Reading a minibinder's interface with a putative pre-16S rRNA nuclease

The starting design is a 66-residue minibinder with two helices, and it rests mainly by the second against a putative pre-16S rRNA nuclease from an Anaerolineaceae bacterium. No binding was measured, so every structure and outcome here is a computed prediction.

Target: MTDIKATGRKFLGVDHGDKRIGLALSDDTLRFARPLRIIEHVSREDDAKRVIDIAHIEACTDILVGVPYDSDGNVGPRARKVLRFVEMLKSLTTLQVDVWDESGSTMAFKNLSLQMGQSAKQRRKPSDDRVAALILQDYLDNHYLAKDKND

Starting binder: MRPRSRMSYSERMRRYRQNQEIIRILREQLEVLKELLAVSKNERLSRKYWKQIIILEILISELQQQ

Predicted starting complex, target first:
């Protein structure tokens, strides 16, 4: 029976940037992620406490953090910084905390920007709540989408 | 003082017109995606349309800030 109760979960998606933290929420059916808000980075501990407070206010059961692994899939400096934030979260909350490789979300944005003729600078991933929603959406699609043989 | 790459009035207006044209095209695509989402009965396609909507909204927002 445990797998049937996925609808009892609610995710806070997190895009932890150097200056800003983007937040997103899953809906009650785990079908759609929507942007929630942007908060400013202060410190690893302050960021984690505020993210946990928001997760409780929004009645989330889970926190999902996007991790910017490098092109080889290895933990580079940016990913290491985000993973230290994840460890801070785990030390401060009993909520379920997981990570998700954000490279798929970044690639989709870059590909569309290239089709629109934007420069390399314009194709940089913004840090905002819409990016957190893309990361969370990719996670939901991977974990909570039933397979359809006609797709 | 402003950044070194200050644009002239003519260049700013050209960029503005180019951006507005791109935004118009993206908004037309956005409207089609919203209509497809509203009538979709396939969960996989609905999630795909929703994701594309988010991406287009990010792009439009970025262009409006230029």
């Amino acid at each position: 029976m445990t797998d049937i109760k996925a609808t009892g979960r609610k995710f806070l998606g997190v895009d932890h940037g150097d200056k800003r933290i983007g937040l997103a929420l899953s809906d009650d059916t785990l079908r759609f992620a929507r942007p929630l808000r942007i908060i400013e980075h202060v410190s690893r501990e302050d960021d984690a406490k505020r993210v946990i407070d928001i997760a409780h206010i929004e009645a989330c059961t889970d926190i999902l953090v996007g991790v910017p692994y490098d092109s080889d899939g290895n933990v580079g400096p940016r990913a290491r910084k985000v993973l230290r934030f994840v460890e801070m979260l785990k030390s401060l909350t009993t909520l379920q905390v997981d990570v998700w490789d954000e490279s798929g979300s970044t690639m989709a944005f870059k590909n569309l920007s290239l089709q629109m003729g934007q420069s390399a600078k314009q194709r940089r991933k913004p840090s905002d709540d819409r990016v957190a929603a893309l990361i969370l959406q990719d996670y939901l699609d991977n974990h909570y989408l039933a397979k359809d043989k006609n797709d | 003082m402003r950044p070194r790459s200050r644009m002239s009035y003519s260049e700013r207006m050209r960029r503005y017109r180019q951006n507005q044209e791109i935004i118009r095209i993206l908004r037309e695509q956005l409207e089609v995606l919203k209509e497809l989402l509203a009538v979709s009965k396939n969960e996989r396609l609905s999630r795909k349309y929703w994701k594309q909507i988010i991406i287009l909204e990010i792009l439009i927002s970025e262009l409006q800030q230029q």

At one end of the interface, the binder's Glu43, Arg44, Ser46 and Arg47 meet the target's loops around Arg31, Phe32 and Leu145. In the middle sit the binder's Trp50 and Lys51. Further along, its Ile54, Ile55, Ile58 and Leu59 cover a largely nonpolar patch that includes the target's Phe109, Leu112 and Leu134. Each round changes the current lead, initially this design, and is judged against it.

Does E43A make the binder stickier to the target in the prediction?

Result: No, it is predicted to be less sticky. The binder's Glu43, in the second helix, lies against the target's Arg31 and Leu145, and with alanine the binder cannot be placed reliably. The shorter side chain probably loses both reach and a useful negative charge near the arginine.

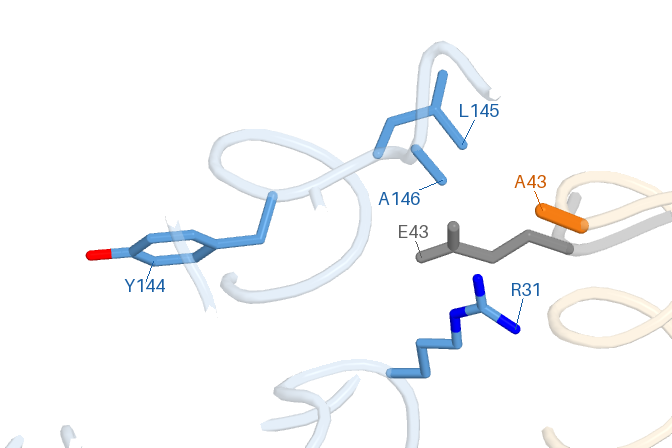
E43A beside the target's Arg31 and Leu145, with the old side chain gray, the new one orange and target residues blue. These views use one predicted model apiece and draw its polar contacts as dashes; some don't hold up in repeat predictions, and the text doesn't count them.

Does L59Q reduce the binder's predicted affinity?

Result: Yes, it reduces it. Leu59, further along the same helix, rests on the target's Leu112, and the glutamine variant has no dependable placement. A polar amide is likely a poor substitute for leucine against this greasy surface.

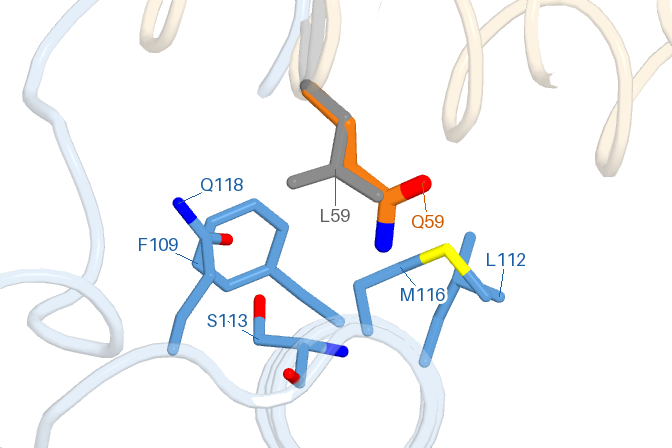
L59Q with the target's Phe109, Leu112 and Met116.

Where does R15F+L56K stand relative to the current lead in predicted binding?

Result: Behind it. The binder's Arg15, in the first helix, only grazes the target's Gln122, and Leu56, in the second, brushes the target's Leu112. With both replaced, the binder's position becomes uncertain. Lysine may be unwelcome beside the nonpolar patch, but either change could be responsible.

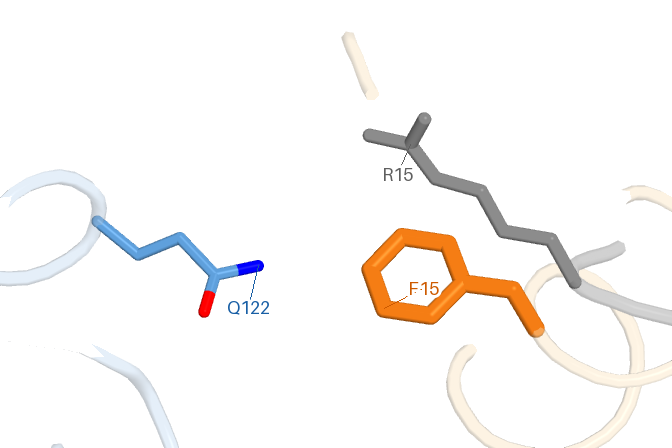
R15F near the target's Gln122.

Would E43K+K51E be a stronger or a weaker candidate for binding?

Result: Weaker, the prediction suggests. The binder's Lys51 lies along the target's Leu134 and Gln137 and forms a salt bridge with Asp138. Glutamate there would face a like charge, as would lysine at position 43 near the target's Arg31. No reliable complex emerges, and either reversal might explain that.

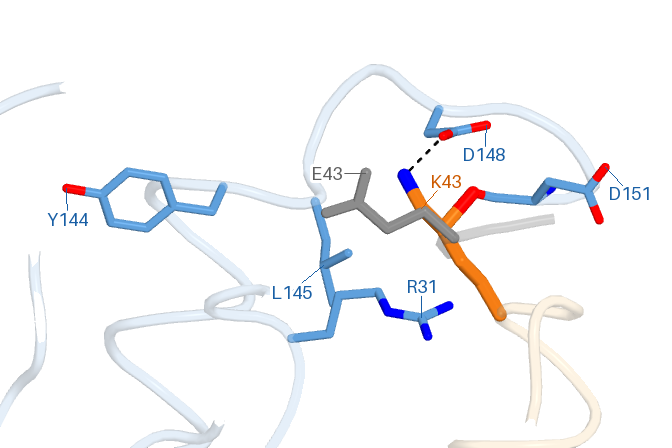
E43K with the target's Arg31, Leu145 and Asp148.

Is K34E predicted to strengthen or weaken binding?

Result: It is predicted to strengthen it, and the variant becomes the current lead. Neither lysine nor glutamate at this first-helix position keeps contact with the target. Elsewhere, the binder's Trp50 now touches the target's Arg34, and Ile54 reaches the target's Ala133. The effect appears indirect, perhaps through the binder's charge balance or seating.

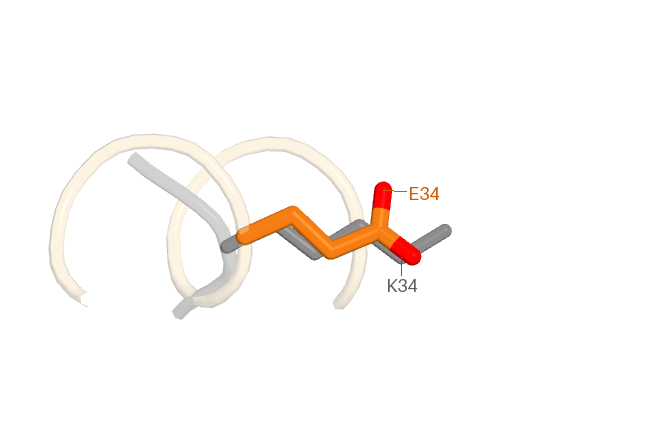
K34E, with no target residue close enough to draw.

Is M1D+R6E a good or a bad idea for binding?

Result: Neither, really. Predicted binding holds steady, and the pair is not kept. Both positions lie in the binder's opening loop, with no lasting target contact before or after. Trp50 loses its touch on the target's Arg34, apparently at little cost.

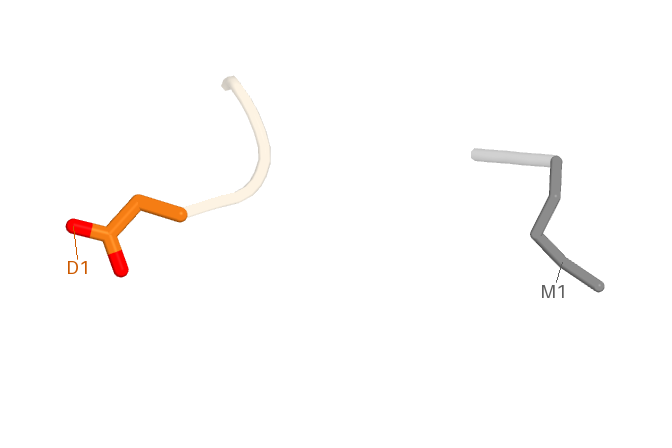
M1D, with no target residue within drawing range.

Does E43Q+Q66S make the modelled binder stickier?

Result: No, it is predicted to be far less sticky. Glu43 lies against the target's Arg31 and Leu145, while the binder's terminal Gln66 only skims Gln118, and the variant finds no convincing position. Glutamine keeps glutamate's size without its charge. All the replacements tried at 43 remove that charge, which suggests it matters, though Q66S may contribute here.

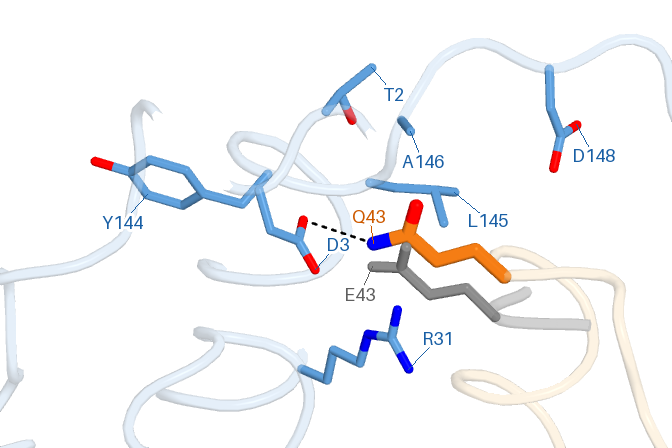
E43Q with the target's Arg31, Tyr144 and Leu145.

Does M1D+E35R reduce predicted affinity?

Result: No, it raises it, and both changes join the current lead. Neither position 1 in the opening loop nor position 35 in the first helix holds a target contact, before or after, so contacts do not explain the gain. M1D earlier made little difference alongside R6E, which hints at E35R without isolating it.

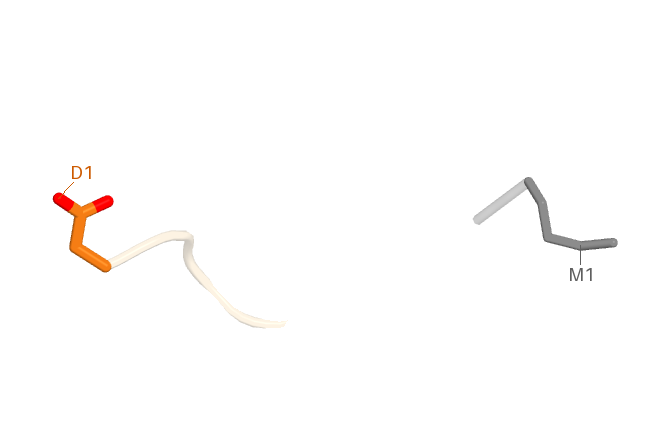
M1D, with no target residue near enough to show.

Where does R47P+E62I stand against the current lead in predicted binding?

Result: Far behind. The binder's Arg47 hydrogen bonds to the backbone of the target's Leu30, Arg31 and Tyr144, lies against Leu145 and forms a salt bridge with Asp141. Glu62, later in the second helix, touches the target's Pro126. The variant cannot be placed with confidence. Proline cannot supply arginine's bonds and tends to disrupt helices, but E62I's share is unknown.

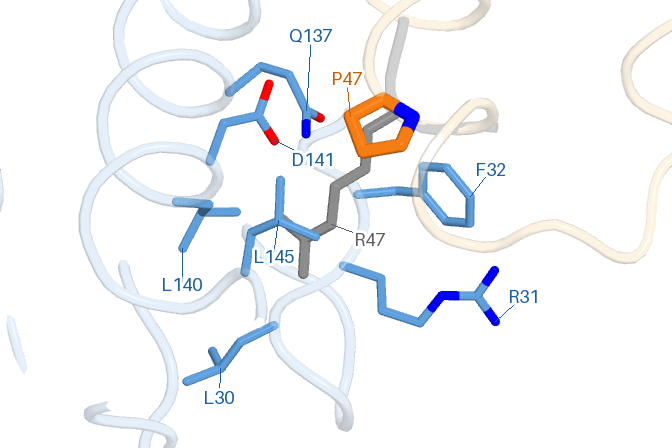
R47P among the target's Leu30, Arg31, Asp141 and Leu145.

Would R47Q be a stronger or a weaker candidate?

Result: Far weaker, by prediction, with no reliable placement on the target. This change isolates position 47. Glutamine suits a helix and can donate hydrogen bonds, but it is shorter and neutral. The site therefore seems to need arginine's long reach and charged tip to engage the target's backbone and Asp141 together.

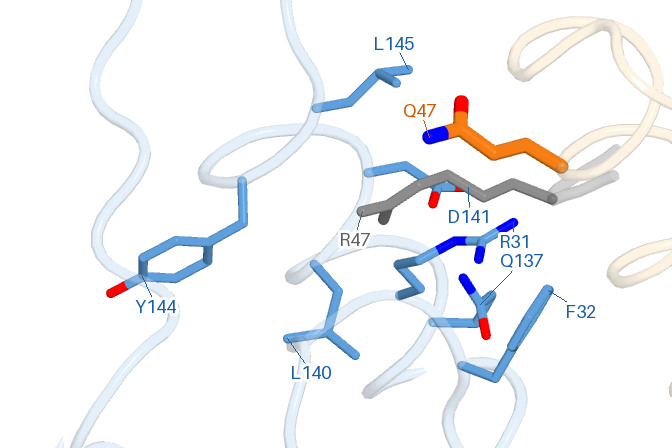
R47Q among the target's Arg31, Asp141 and Tyr144.

Is K41S+I53M predicted to strengthen or weaken binding?

Result: It is predicted to strengthen it, and the pair is carried forward. Position 41, in the loop between the binder's helices, and position 53, in the second helix, make no sustained target contact in either form. Trp50 gains a hydrogen bond to the target's Gln137, while Lys51 loses a salt bridge it had picked up with Asp141, and Ile54 loses contact with Arg130. This mixed exchange does not clearly account for the gain.

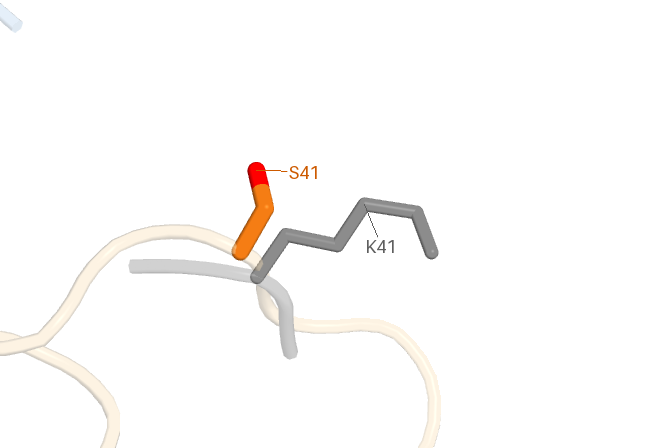
K41S, with no target residue close enough to draw.

What about S46T+L63P: good idea or bad idea for binding?

Result: Bad idea, as predicted binding drops sharply. The binder's Ser46 sits against the target's Phe32, and Leu63, late in the second helix, has only a glancing contact with Gln118. The variant's position is unresolved. Threonine's extra methyl could crowd the ring, or proline could break the helix, and this round cannot separate the two.

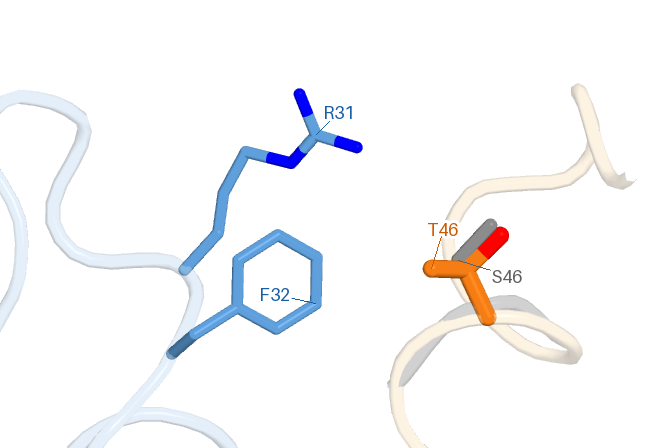
S46T beside the target's Arg31 and Phe32.

Does K51F+I58V make the binder stickier in the prediction?

Result: No, it comes out far less sticky, with no trustworthy placement. Phenylalanine cannot replace Lys51's salt bridge to the target's Asp138. The binder's Ile58 nestles among the target's Phe109, Pro126, Arg130, Val131 and Leu134, a space the smaller valine may underfill. Either loss could matter, although both variants tried at 51 give up its positive charge.

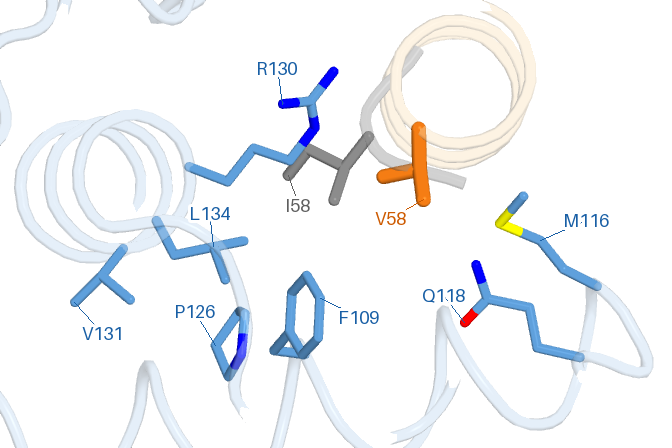
I58V with the target's Phe109, Arg130, Val131 and Leu134.

Does I25K+E31A reduce predicted affinity?

Result: No, it raises it, and this variant becomes the current lead. Both first-helix positions lack steady target contact before and after, and the binder's Gln66 even loses a hydrogen bond to the target's Gln122. Lysine and alanine both favor helices and might steady the fold, but the contacts offer no explanation.

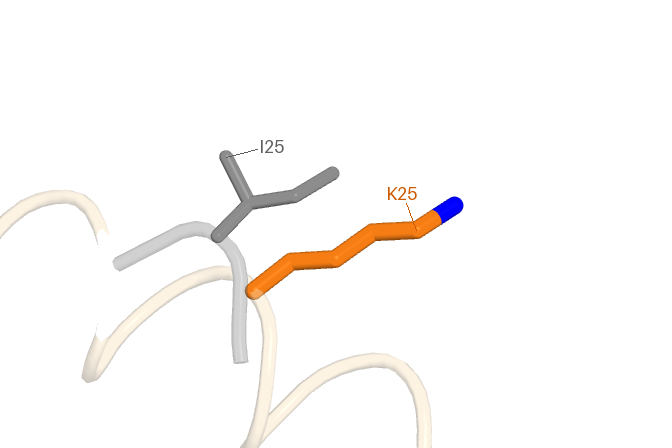
I25K, with no target residue within drawing range.

Where does L26I stand relative to the current lead in predicted binding?

Result: Level with it, so leucine stays. Either side chain at this first-helix position rests on the target's Met116, as suits two nonpolar residues of equal size. The binder's Leu59 gains contact with the target's Met116 and Gln118, and Ser61 hydrogen bonds to Arg130, yet these additions bring no clear advantage.

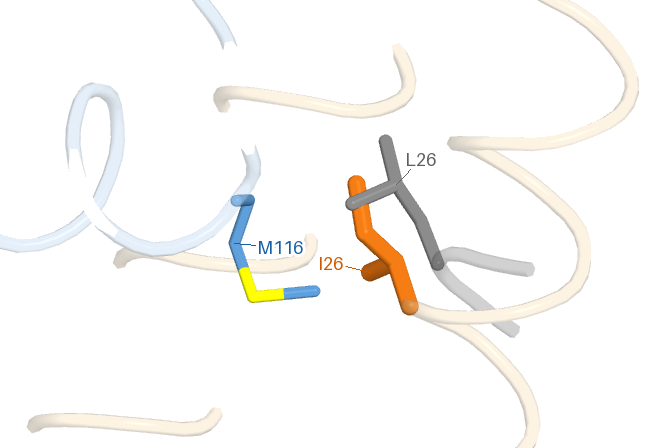
L26I beside the target's Met116.

Would R15Q+S61A be a stronger or a weaker candidate?

Result: Neither. It seems equivalent in the prediction and is not adopted. Position 15 now has no steady target contact with either side chain. The binder's Ser61, in the second helix, brushes the target's Asp128 and Arg130, while alanine brushes only Arg130. Such marginal contacts appear to count for little.

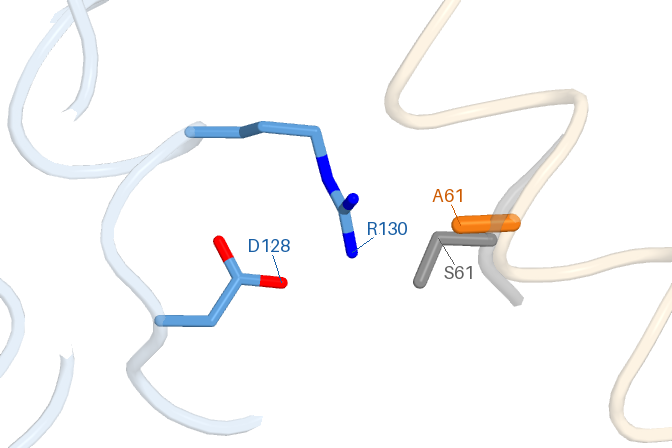
S61A near the target's Asp128 and Arg130.

The best design overall carries M1D+I25K+E31A+K34E+E35R+K41S+I53M. It is predicted to bind far better than the start, with a confidently modelled interface, although none of these changed residues keeps direct contact with the target.

Final binder: DRPRSRMSYSERMRRYRQNQEIIRKLREQLAVLERLLAVSSNERLSRKYWKQMIILEILISELQQQ

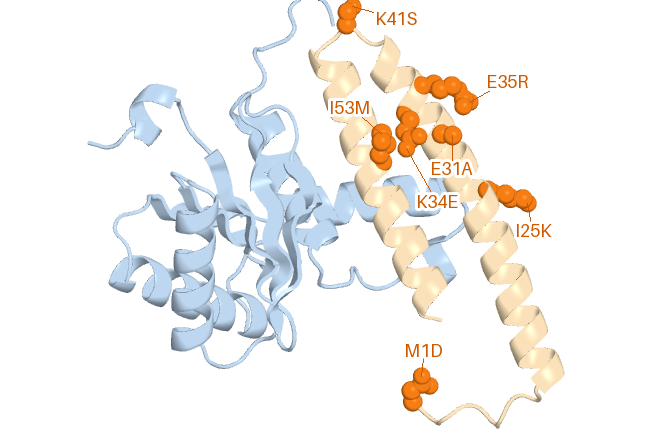
The whole final complex, with the target pale blue, the binder pale orange and side chains that differ from the start as orange spheres.

What does this target want from a binder? The predictions favor arginine at binder position 47, which in the final design bonds to the backbone of the target's Leu30, Leu140 and Tyr144 and pairs with Asp141. They favor glutamate at 43, against the target's Leu145, and leucine at 59, now against Phe109 and Ser113. Single changes support each of these choices.

Evidence from paired changes also favors keeping Lys51 opposite the target's Asp138, the small Ser46 against Phe32, and Ile58 filling the space by Phe109, Val131 and Leu134. Nonpolar Ile54, Ile55 and Leu56 complete the cover over the target's Ala133, Leu134 and Leu112, and either leucine or isoleucine at 26 suits Met116. The binder's Trp50 lies on the target's Phe32 and bonds to the backbone of Ala33, while Arg44 pairs with Asp148, though neither residue was varied.

The predictions argue against removing or reversing the charges at 43, 47 and 51, putting polar side chains on the nonpolar patch, or placing proline in the second helix. They favor preserving this binding face and seeking gains at positions that do not touch the target.